# Designing a minibinder against a bacterial UPF0033 protein

The binder covers a mostly helical surface of a bacterial UPF0033 domain-containing protein. Nonpolar side chains lie there among acidic and basic ones, beside a loop carrying phenylalanine, cysteine and proline. All structures and binding effects described here come from computation, not experiment.

Target sequence: MPDQRMIDARGAFCPQPLDELVAAISHADIGDVFEVLSSDKGATNDIPTWARKCGHELLGMEEVRGYWSIRVRKSK

Starting binder, 89 residues: SRAERERAFSRFILDAMEFLVEQWEERVESEEGRRVLRELKRTYEEYKRKFEEGASFEELERLSREYFRYDKELHRIQKEDRERRARAQ

A model of the two together, with the target as the first chain:
Amino acid sequence: MPDQRMIDARGAFCPQPLDELVAAISHADIGDVFEVLSSDKGATNDIPTWARKCGHELLGMEEVRGYWSIRVRKSK
Amino acid sequence: SRAERERAFSRFILDAMEFLVEQWEERVESEEGRRVLRELKRTYEEYKRKFEEGASFEELERLSREYFRYDKELHRIQKEDRERRARAQ
């Protein structure tokens, strides 16, 4: 799996984690996977909601020692 | 075709702007933040209007750069506002 697909937004406040995902995914190929790391719990609502609205796939979401790992696949 | 790809990209940006404006509206706290949010919303509305009118990709890209400049300013203001509030407790 490509390492350049991780977006470390820990320490940032919502909606910054989503902003960073949007910027990265806009230039990605269909099928590319992104893992967003966020210490703001709001990202667990923002990112899934946006992904569904825009037709991207939420692959999973996991809480890890005070931060969240949210994985999204570009579907279109 | 190049034009089709450019239109699709511009549509992606428009949809993202719309969602992000909604998120900022729920989170902006200070008067400084509200002033910048008004500018962010103005650039979003101008981008939307120009997109719907069939404006060139170059013009849409210029508007998007202006939008994201305000967006970056909001991130800075939000961080400062949270730090200021934390110190007051």

Initially, the binder's helix 1 lies across target residues including Pro15, Leu18, Val22, Ser26 and Trp50, while its helix 3 meets target Phe13, Cys14, Gln16 and Asp19. Each variant is made from, and compared with, the best design so far, called the current lead.

## Variant 1

Q: What does F9Y + R27L + F68Y + R82L do to the starting design?

A: Computed binding goes down, and the start remains the current lead. In it, binder Phe9 rests against target Ser26 and His27, Arg27 forms a salt bridge with target Asp46, Phe68 grazes target Asp19, and Arg82 meets target Phe13. The variant cannot be placed reliably. Leucine cannot keep the salt bridge, which may contribute.

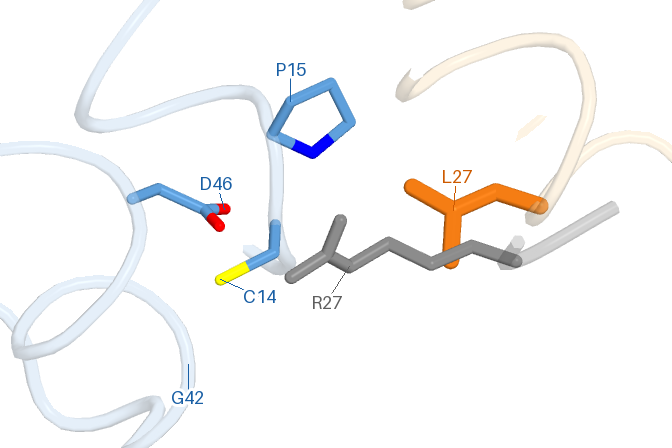
R27L near target Cys14, Pro15 and Asp46, with the old side chain gray, the new one orange and target residues blue. The close-ups each come from a single predicted structure, whose polar contacts are dashed; the text follows the consensus of the predictions, so the two can differ.

## Variant 2

Q: How does Q23T + Q78P fare?

A: It is predicted to be strongly deleterious and is discarded. Binder Gln23 had touched target Pro15, while Gln78 lay against target Phe13 and hydrogen-bonded to the backbone of target Cys14. The new binding arrangement is uncertain. Proline cannot donate that hydrogen bond and may also distort helix 3.

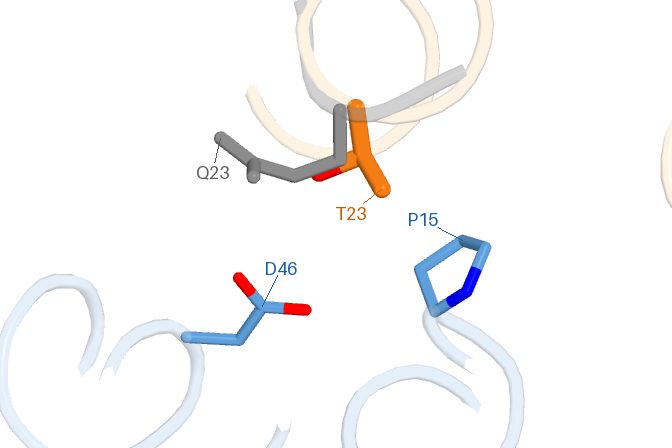
Q23T, overlaid on the earlier design's pose, beside target Pro15 and Asp46.

## Variant 3

Q: What follows from F9R + L20R + H75T?

A: A much weaker binder is expected, so the current lead stays. Besides Phe9, this replaces binder Leu20, which contacts target Leu18 and Asp19, and His75, which meets target Gln16 and hydrogen-bonds to Asp19. No dependable complex emerges. Putting charged arginines at hydrophobic contact positions on helix 1 is plausibly costly.

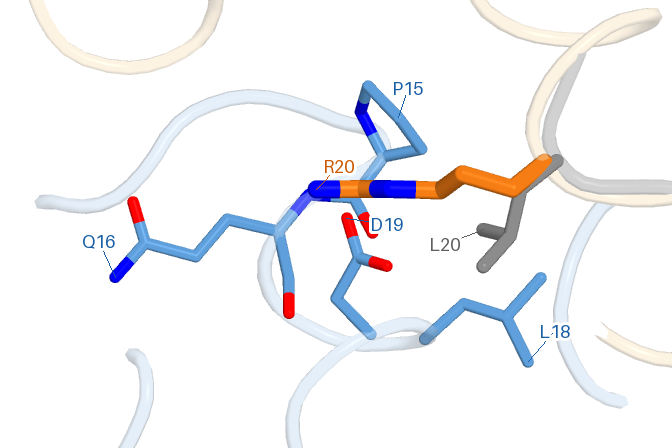
L20R, overlaid on the earlier design's pose, with target Pro15, Gln16, Leu18 and Asp19.

## Variant 4

Q: What is the effect of F9I + Q23W?

A: The pair is predicted to improve binding and becomes the current lead. On helix 1, Ile9 keeps phenylalanine's contacts with target Ser26 and His27. Where Gln23 met only target Pro15, Trp23 covers Cys14, Pro15 and Asp46 and hydrogen-bonds to Asp46. Its broad ring and NH donor seem suited to a nonpolar loop beside an acid, although neither mutation is tested alone.

Elsewhere, binder Arg5 gains a hydrogen bond to the backbone of target His27, Phe12 reaches target His56, and Ile13 meets target Ser26. Binder Leu20 leaves target Leu18 and Asp19, and Arg27 leaves target Cys14.

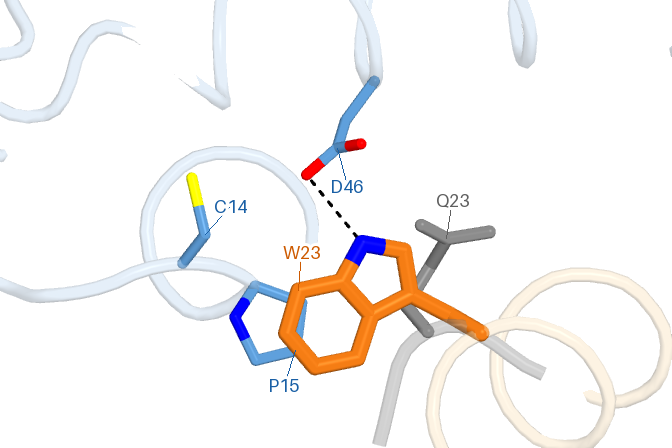
Q23W with target Cys14, Pro15 and Asp46.

## Variant 5

Q: How does R5Y + F19E + F57M compare with the current lead?

A: Computed binding falls sharply, and the mutations are dropped. Binder Arg5 had bonded to the backbone of target His27 and paired with target Asp29. Binder Phe19 lay on target Leu18, Thr49 and Trp50, while Phe57 had no lasting contact. The variant's position is unresolved, but a carboxylate on that largely nonpolar patch is a likely penalty.

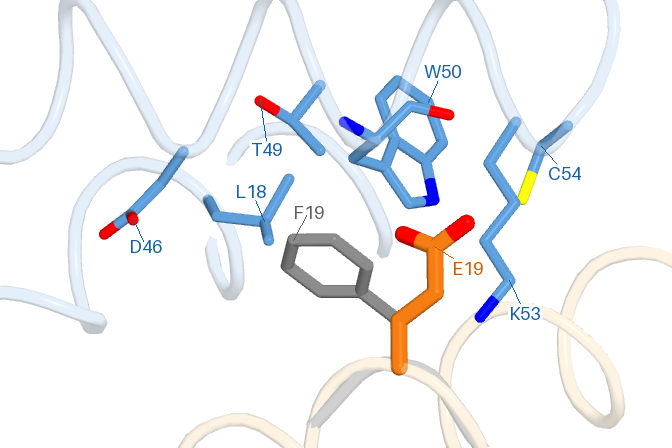
F19E, overlaid on the earlier design's pose, among target Leu18, Thr49, Trp50 and Lys53.

## Variant 6

Q: What happens with I9A + I13L + D71G?

A: The set is predicted to be about neutral and is not kept. Binder Ala9 only brushes target Ser26, where isoleucine also met His27, and Leu13 preserves the Ser26 contact. Gly71 makes no lasting contact but removes an acid near target Asp19. Binder Leu20 regains target Leu18 and Asp19, and Glu61 hydrogen-bonds to target His27, while Arg5 loses its backbone bond and His75 leaves target Pro15. Gains and losses may cancel.

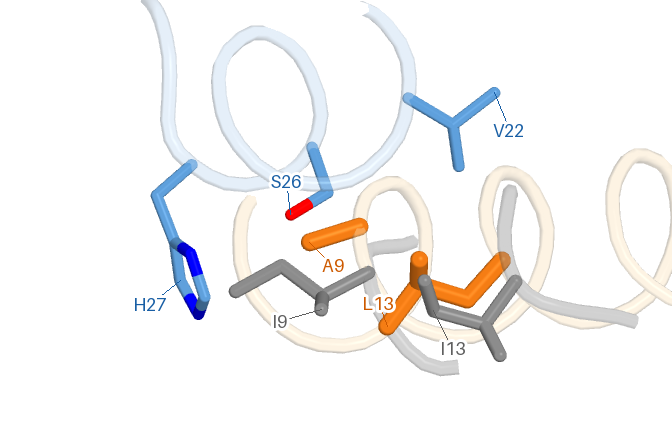
I13L and I9A beside target Val22, Ser26 and His27.

## Variant 7

Q: What does I9A + E22D + F57Y + D71N do?

A: It is predicted to impair binding greatly and is set aside, with no trustworthy pose. Ala9 and removal of the charge at binder position 71 were tolerated in variant 6, and Phe57 had no regular partner. Suspicion therefore falls on binder Glu22, whose salt bridge to target Lys53 may be beyond the reach of the shorter aspartate, though this mutation is not isolated.

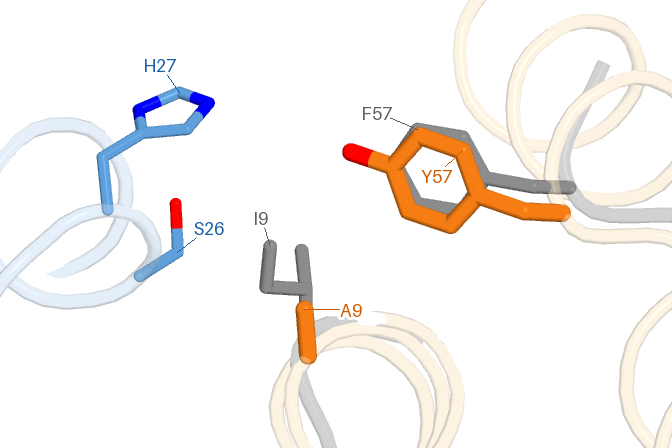
I9A and F57Y near target Ser26 and His27.

## Variant 8

Q: How does L20R + E22L + F57H + Q78M turn out?

A: Computed binding drops steeply, leaving the current lead in place. There, binder Leu20 touches target Pro15, Glu22 pairs with target Lys53, and Gln78 skims target Phe13 and Cys14. The new contacts are unknown, but adding charge at a nonpolar contact and removing it from a salt bridge could both hurt.

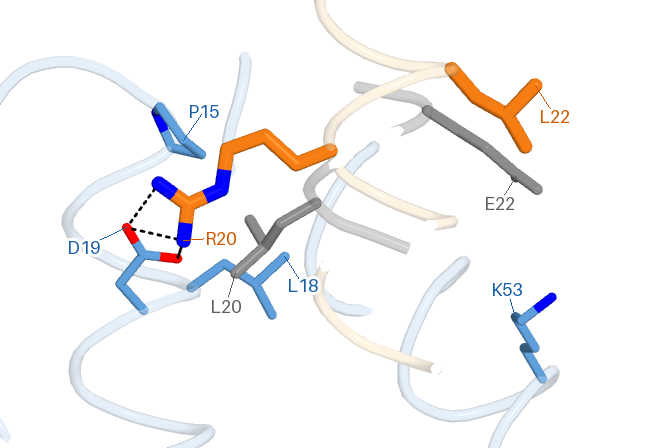
L20R and E22L with target Pro15, Leu18, Asp19 and Lys53.

## Variant 9

Q: What is predicted for R5E + F12L + L20A + R82E?

A: This is expected to be a far weaker binder and is rejected. Its placement is unclear. Binder Glu5 would face target Asp29 with a like charge, and Glu82 replaces an arginine lying on target Phe13. Side chains also shrink at binder Leu20, on target Pro15, and Phe12, which had spanned target Val22, Ile25, Ser26, Trp50 and His56. Charge repulsion is one possible cause.

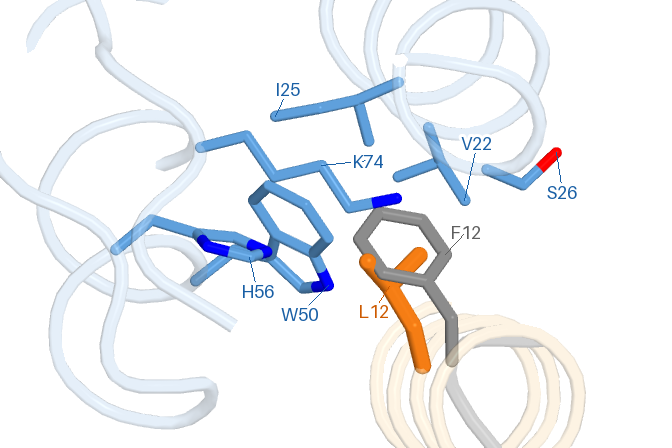
F12L among target Val22, Ile25, Ser26, Trp50 and His56.

## Variant 10

Q: What comes of I9E + F12W + L20K?

A: The combination is predicted to be highly deleterious and is not adopted. Charges replace binder Ile9, beside target Ser26 and His27, and Leu20, beside target Pro15, while the ring at position 12 grows. With no reliable complex to inspect, buried charge and crowding remain conjectures.

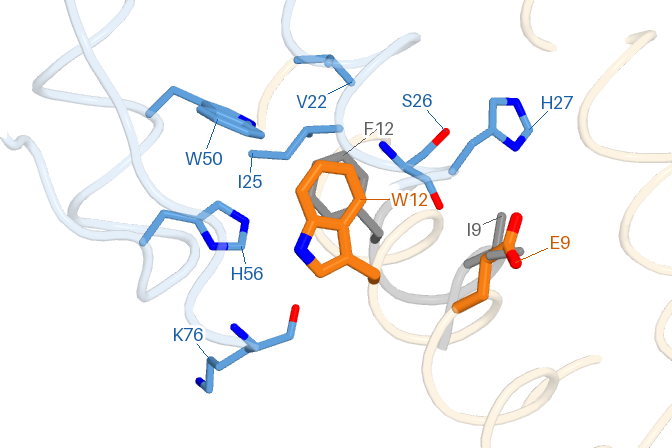
F12W and I9E near target Val22, Ser26, His27 and Trp50.

## Variant 11

Q: How does R5K + I13V + W24F + F57R affect binding?

A: Computed binding goes far down, so the current lead stands. The helix 1 mutations are conservative, yet each shortens a contacting side chain: Arg5 at target His27 and Asp29, Ile13 at target Ser26, and Trp24 at target Pro15. Small losses may add up, or the new charge at binder position 57 may interfere. The modelled complex is too uncertain to say.

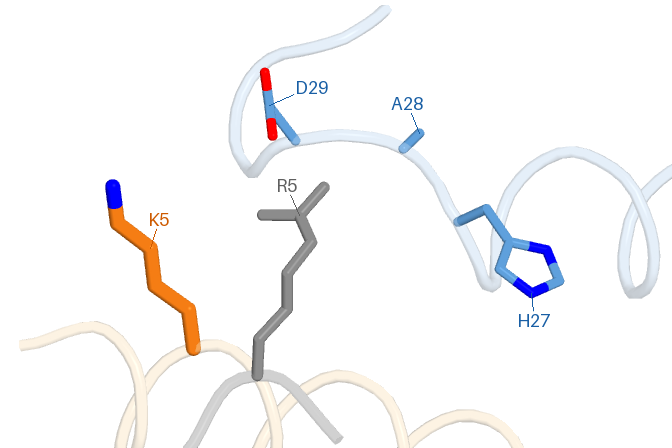
R5K beside target His27, Ala28 and Asp29.

## Variant 12

Q: What results from D15S + A16L + L20F?

A: It is predicted to impair binding severely and is dropped. Binder Asp15 had only grazed target Cys54, whereas Ala16 sat against target Val22 and Leu20 against target Pro15. No clear binding mode is found. Bulkier side chains at these close contacts could hold helix 1 away from the target.

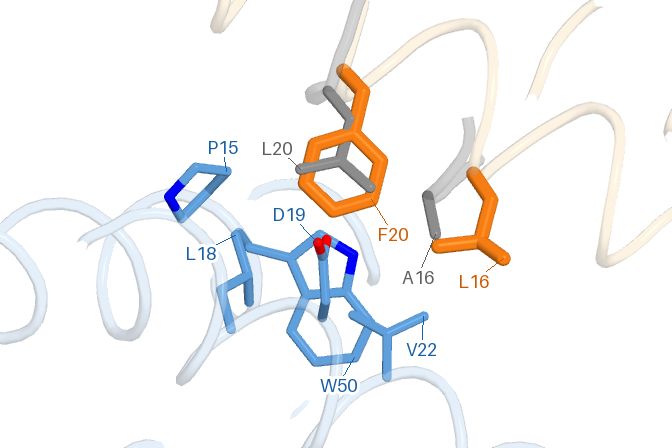
L20F and A16L with target Pro15, Leu18, Val22 and Trp50.

## Variant 13

Q: How does I13M + K72M + H75M fare?

A: Computed binding goes up, and all three mutations enter the current lead. Binder Met13 contacts target Val22, where isoleucine met Ser26. On helix 3, Met75 keeps histidine's contacts with target Pro15 and Gln16 but gives up the hydrogen bond to target Asp19. Position 72 has no persistent contact before or after. Flexible, nonpolar methionines may fit well enough to outweigh the lost bond.

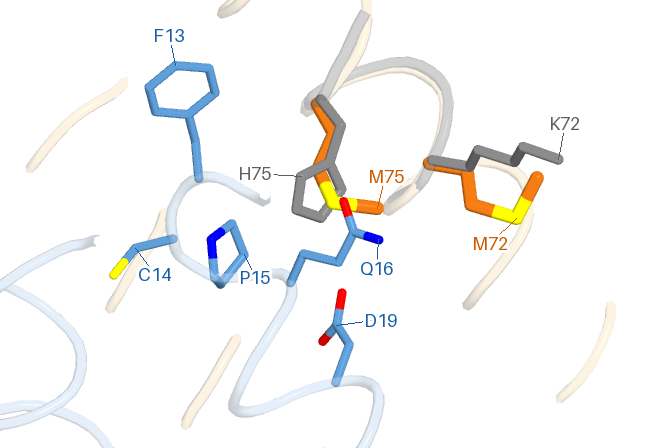
H75M and K72M with target Phe13, Pro15, Gln16 and Asp19.

## Variant 14

Q: What is the effect of I9L + F12Y + W23Y + Q78M?

A: A much weaker binder is expected, and nothing is carried forward. The variant has no well-defined pose. Binder Tyr23 may not reproduce tryptophan's fit against target Cys14, Pro15 and Asp46, and Met78 cannot make glutamine's hydrogen bond to the Cys14 backbone. Tyr12 also brings a hydroxyl toward target Val22, Ile25 and Trp50, while Leu9 reshapes a contact with target His27.

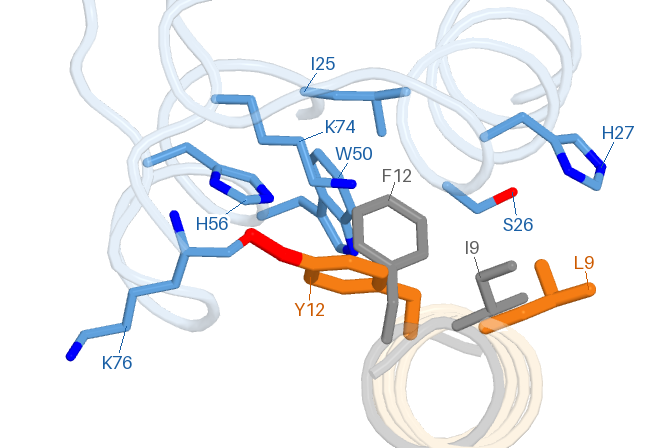
F12Y and I9L near target Ile25, Ser26, His27 and Trp50.

## Variant 15

Q: What happens with I9L + D15L + M75I?

A: The set is predicted to be strongly deleterious and is discarded. The local changes look mild: binder Leu9 trades target His27 for Ser26, Leu15 settles on target Cys54, which aspartate hardly reached, and Ile75 retains target Pro15 and Gln16. However, binder Phe12 leaves target Val22, Ile25 and Ser26 for Lys74 and Lys76. This suggests an unfavorable shift in how helix 1 sits.

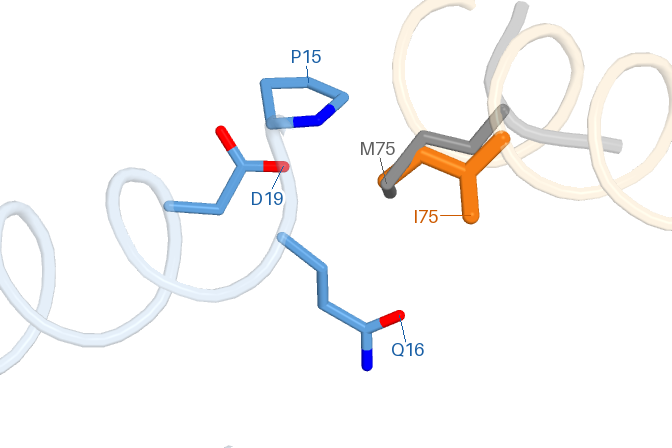
M75I beside target Pro15, Gln16 and Asp19.

## Variant 16

Q: What follows from M17L + F57Y + K79R + A86E?

A: It is predicted to be beneficial and becomes the current lead. None of the replaced residues had a stable target contact. On helix 3, Tyr57 now hydrogen-bonds to target His27, presumably through its added hydroxyl, and Arg79 lies against target Phe13. Binder Leu17 and Glu86 remain off the interface.

Binder Phe12, Leu20 and Phe68 gain contacts with target Lys74, Leu18 and Asp19, respectively. Meanwhile Leu20 leaves target Pro15, Gln78 loses its backbone bond, and Arg82 leaves target Phe13. The new helix 3 contacts may explain the gain, but the credit cannot be divided.

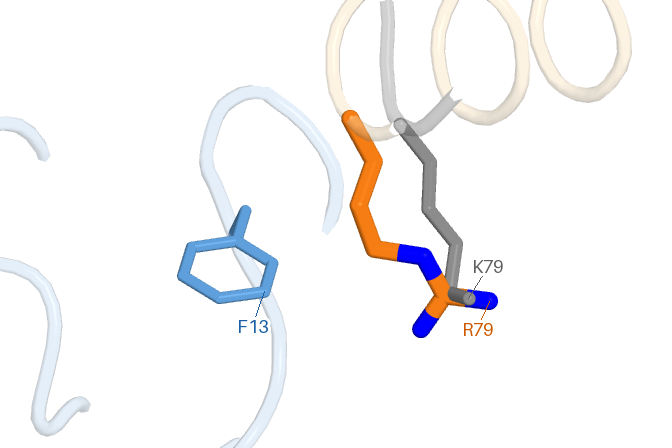
K79R beside target Phe13.

## Variant 17

Q: What does F12V + D71E + R79E do?

A: It is expected to be a stronger binder, and the mutations are kept. Binder Val12 retains only target Ser26 from phenylalanine's broad footprint, and Glu79 loses arginine's contact with target Phe13. The longer Glu71 reaches target Pro15, though it stays near the like-charged Asp19. Binder Met75 gains target Phe13, and Leu20 moves from target Leu18 back to Pro15. Closer packing around the loop may help, but given the losses, the contacts do not fully explain the result.

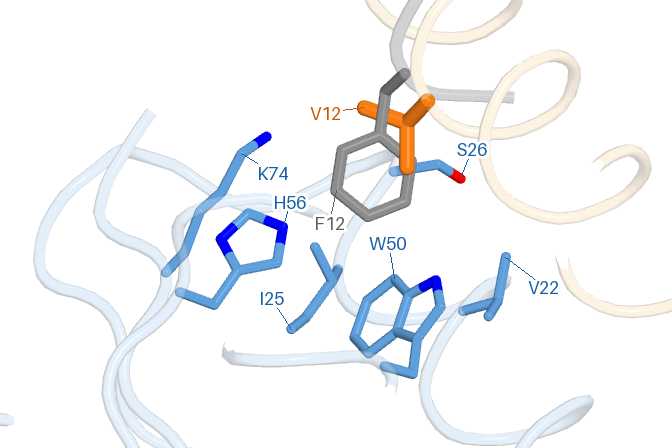
F12V among target Val22, Ile25, Ser26, Trp50, His56 and Lys74.

## What this target wants from a binder

Variant 17 is the best design overall, with predicted binding far better than the start. It carries F9I + F12V + M17L + I13M + Q23W + F57Y + D71E + K72M + H75M + K79E + A86E.

Final sequence: SRAERERAISRVMLDALEFLVEWWEERVESEEGRRVLRELKRTYEEYKRKFEEGASYEELERLSREYFRYEMELMRIQEEDRERRERAQ

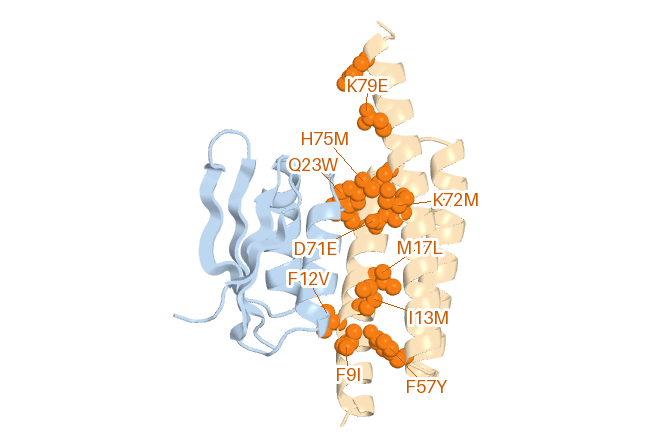
The final complex, with the target pale blue, the binder pale orange and side chains that differ from the start as orange spheres.

The predictions favor a largely nonpolar cover over the target's Phe13 to Pro15 loop. Binder Leu20, Trp23, Trp24, Glu71 and Met75 gather around target Pro15, with Trp23 also donating a hydrogen bond to target Asp46. Along the target's helices, they favor an aromatic binder Phe19 against Leu18, Thr49, Trp50 and Lys53, a small Ala16 and flexible Met13 against target Val22, and aliphatic Ile9 and Val12 against target Ser26. Position 12 does not require a ring. Salt bridges flank this core, from binder Arg5 to target Asp29 and from binder Glu22 to target Lys53.

The predictions disfavor charges at binder positions 9, 19 and 20, extra bulk at 16 and 20, proline at 78, and disturbance of either flanking salt bridge. Because every variant combines mutations, these preferences are inferences about individual positions and may depend on the neighboring residues.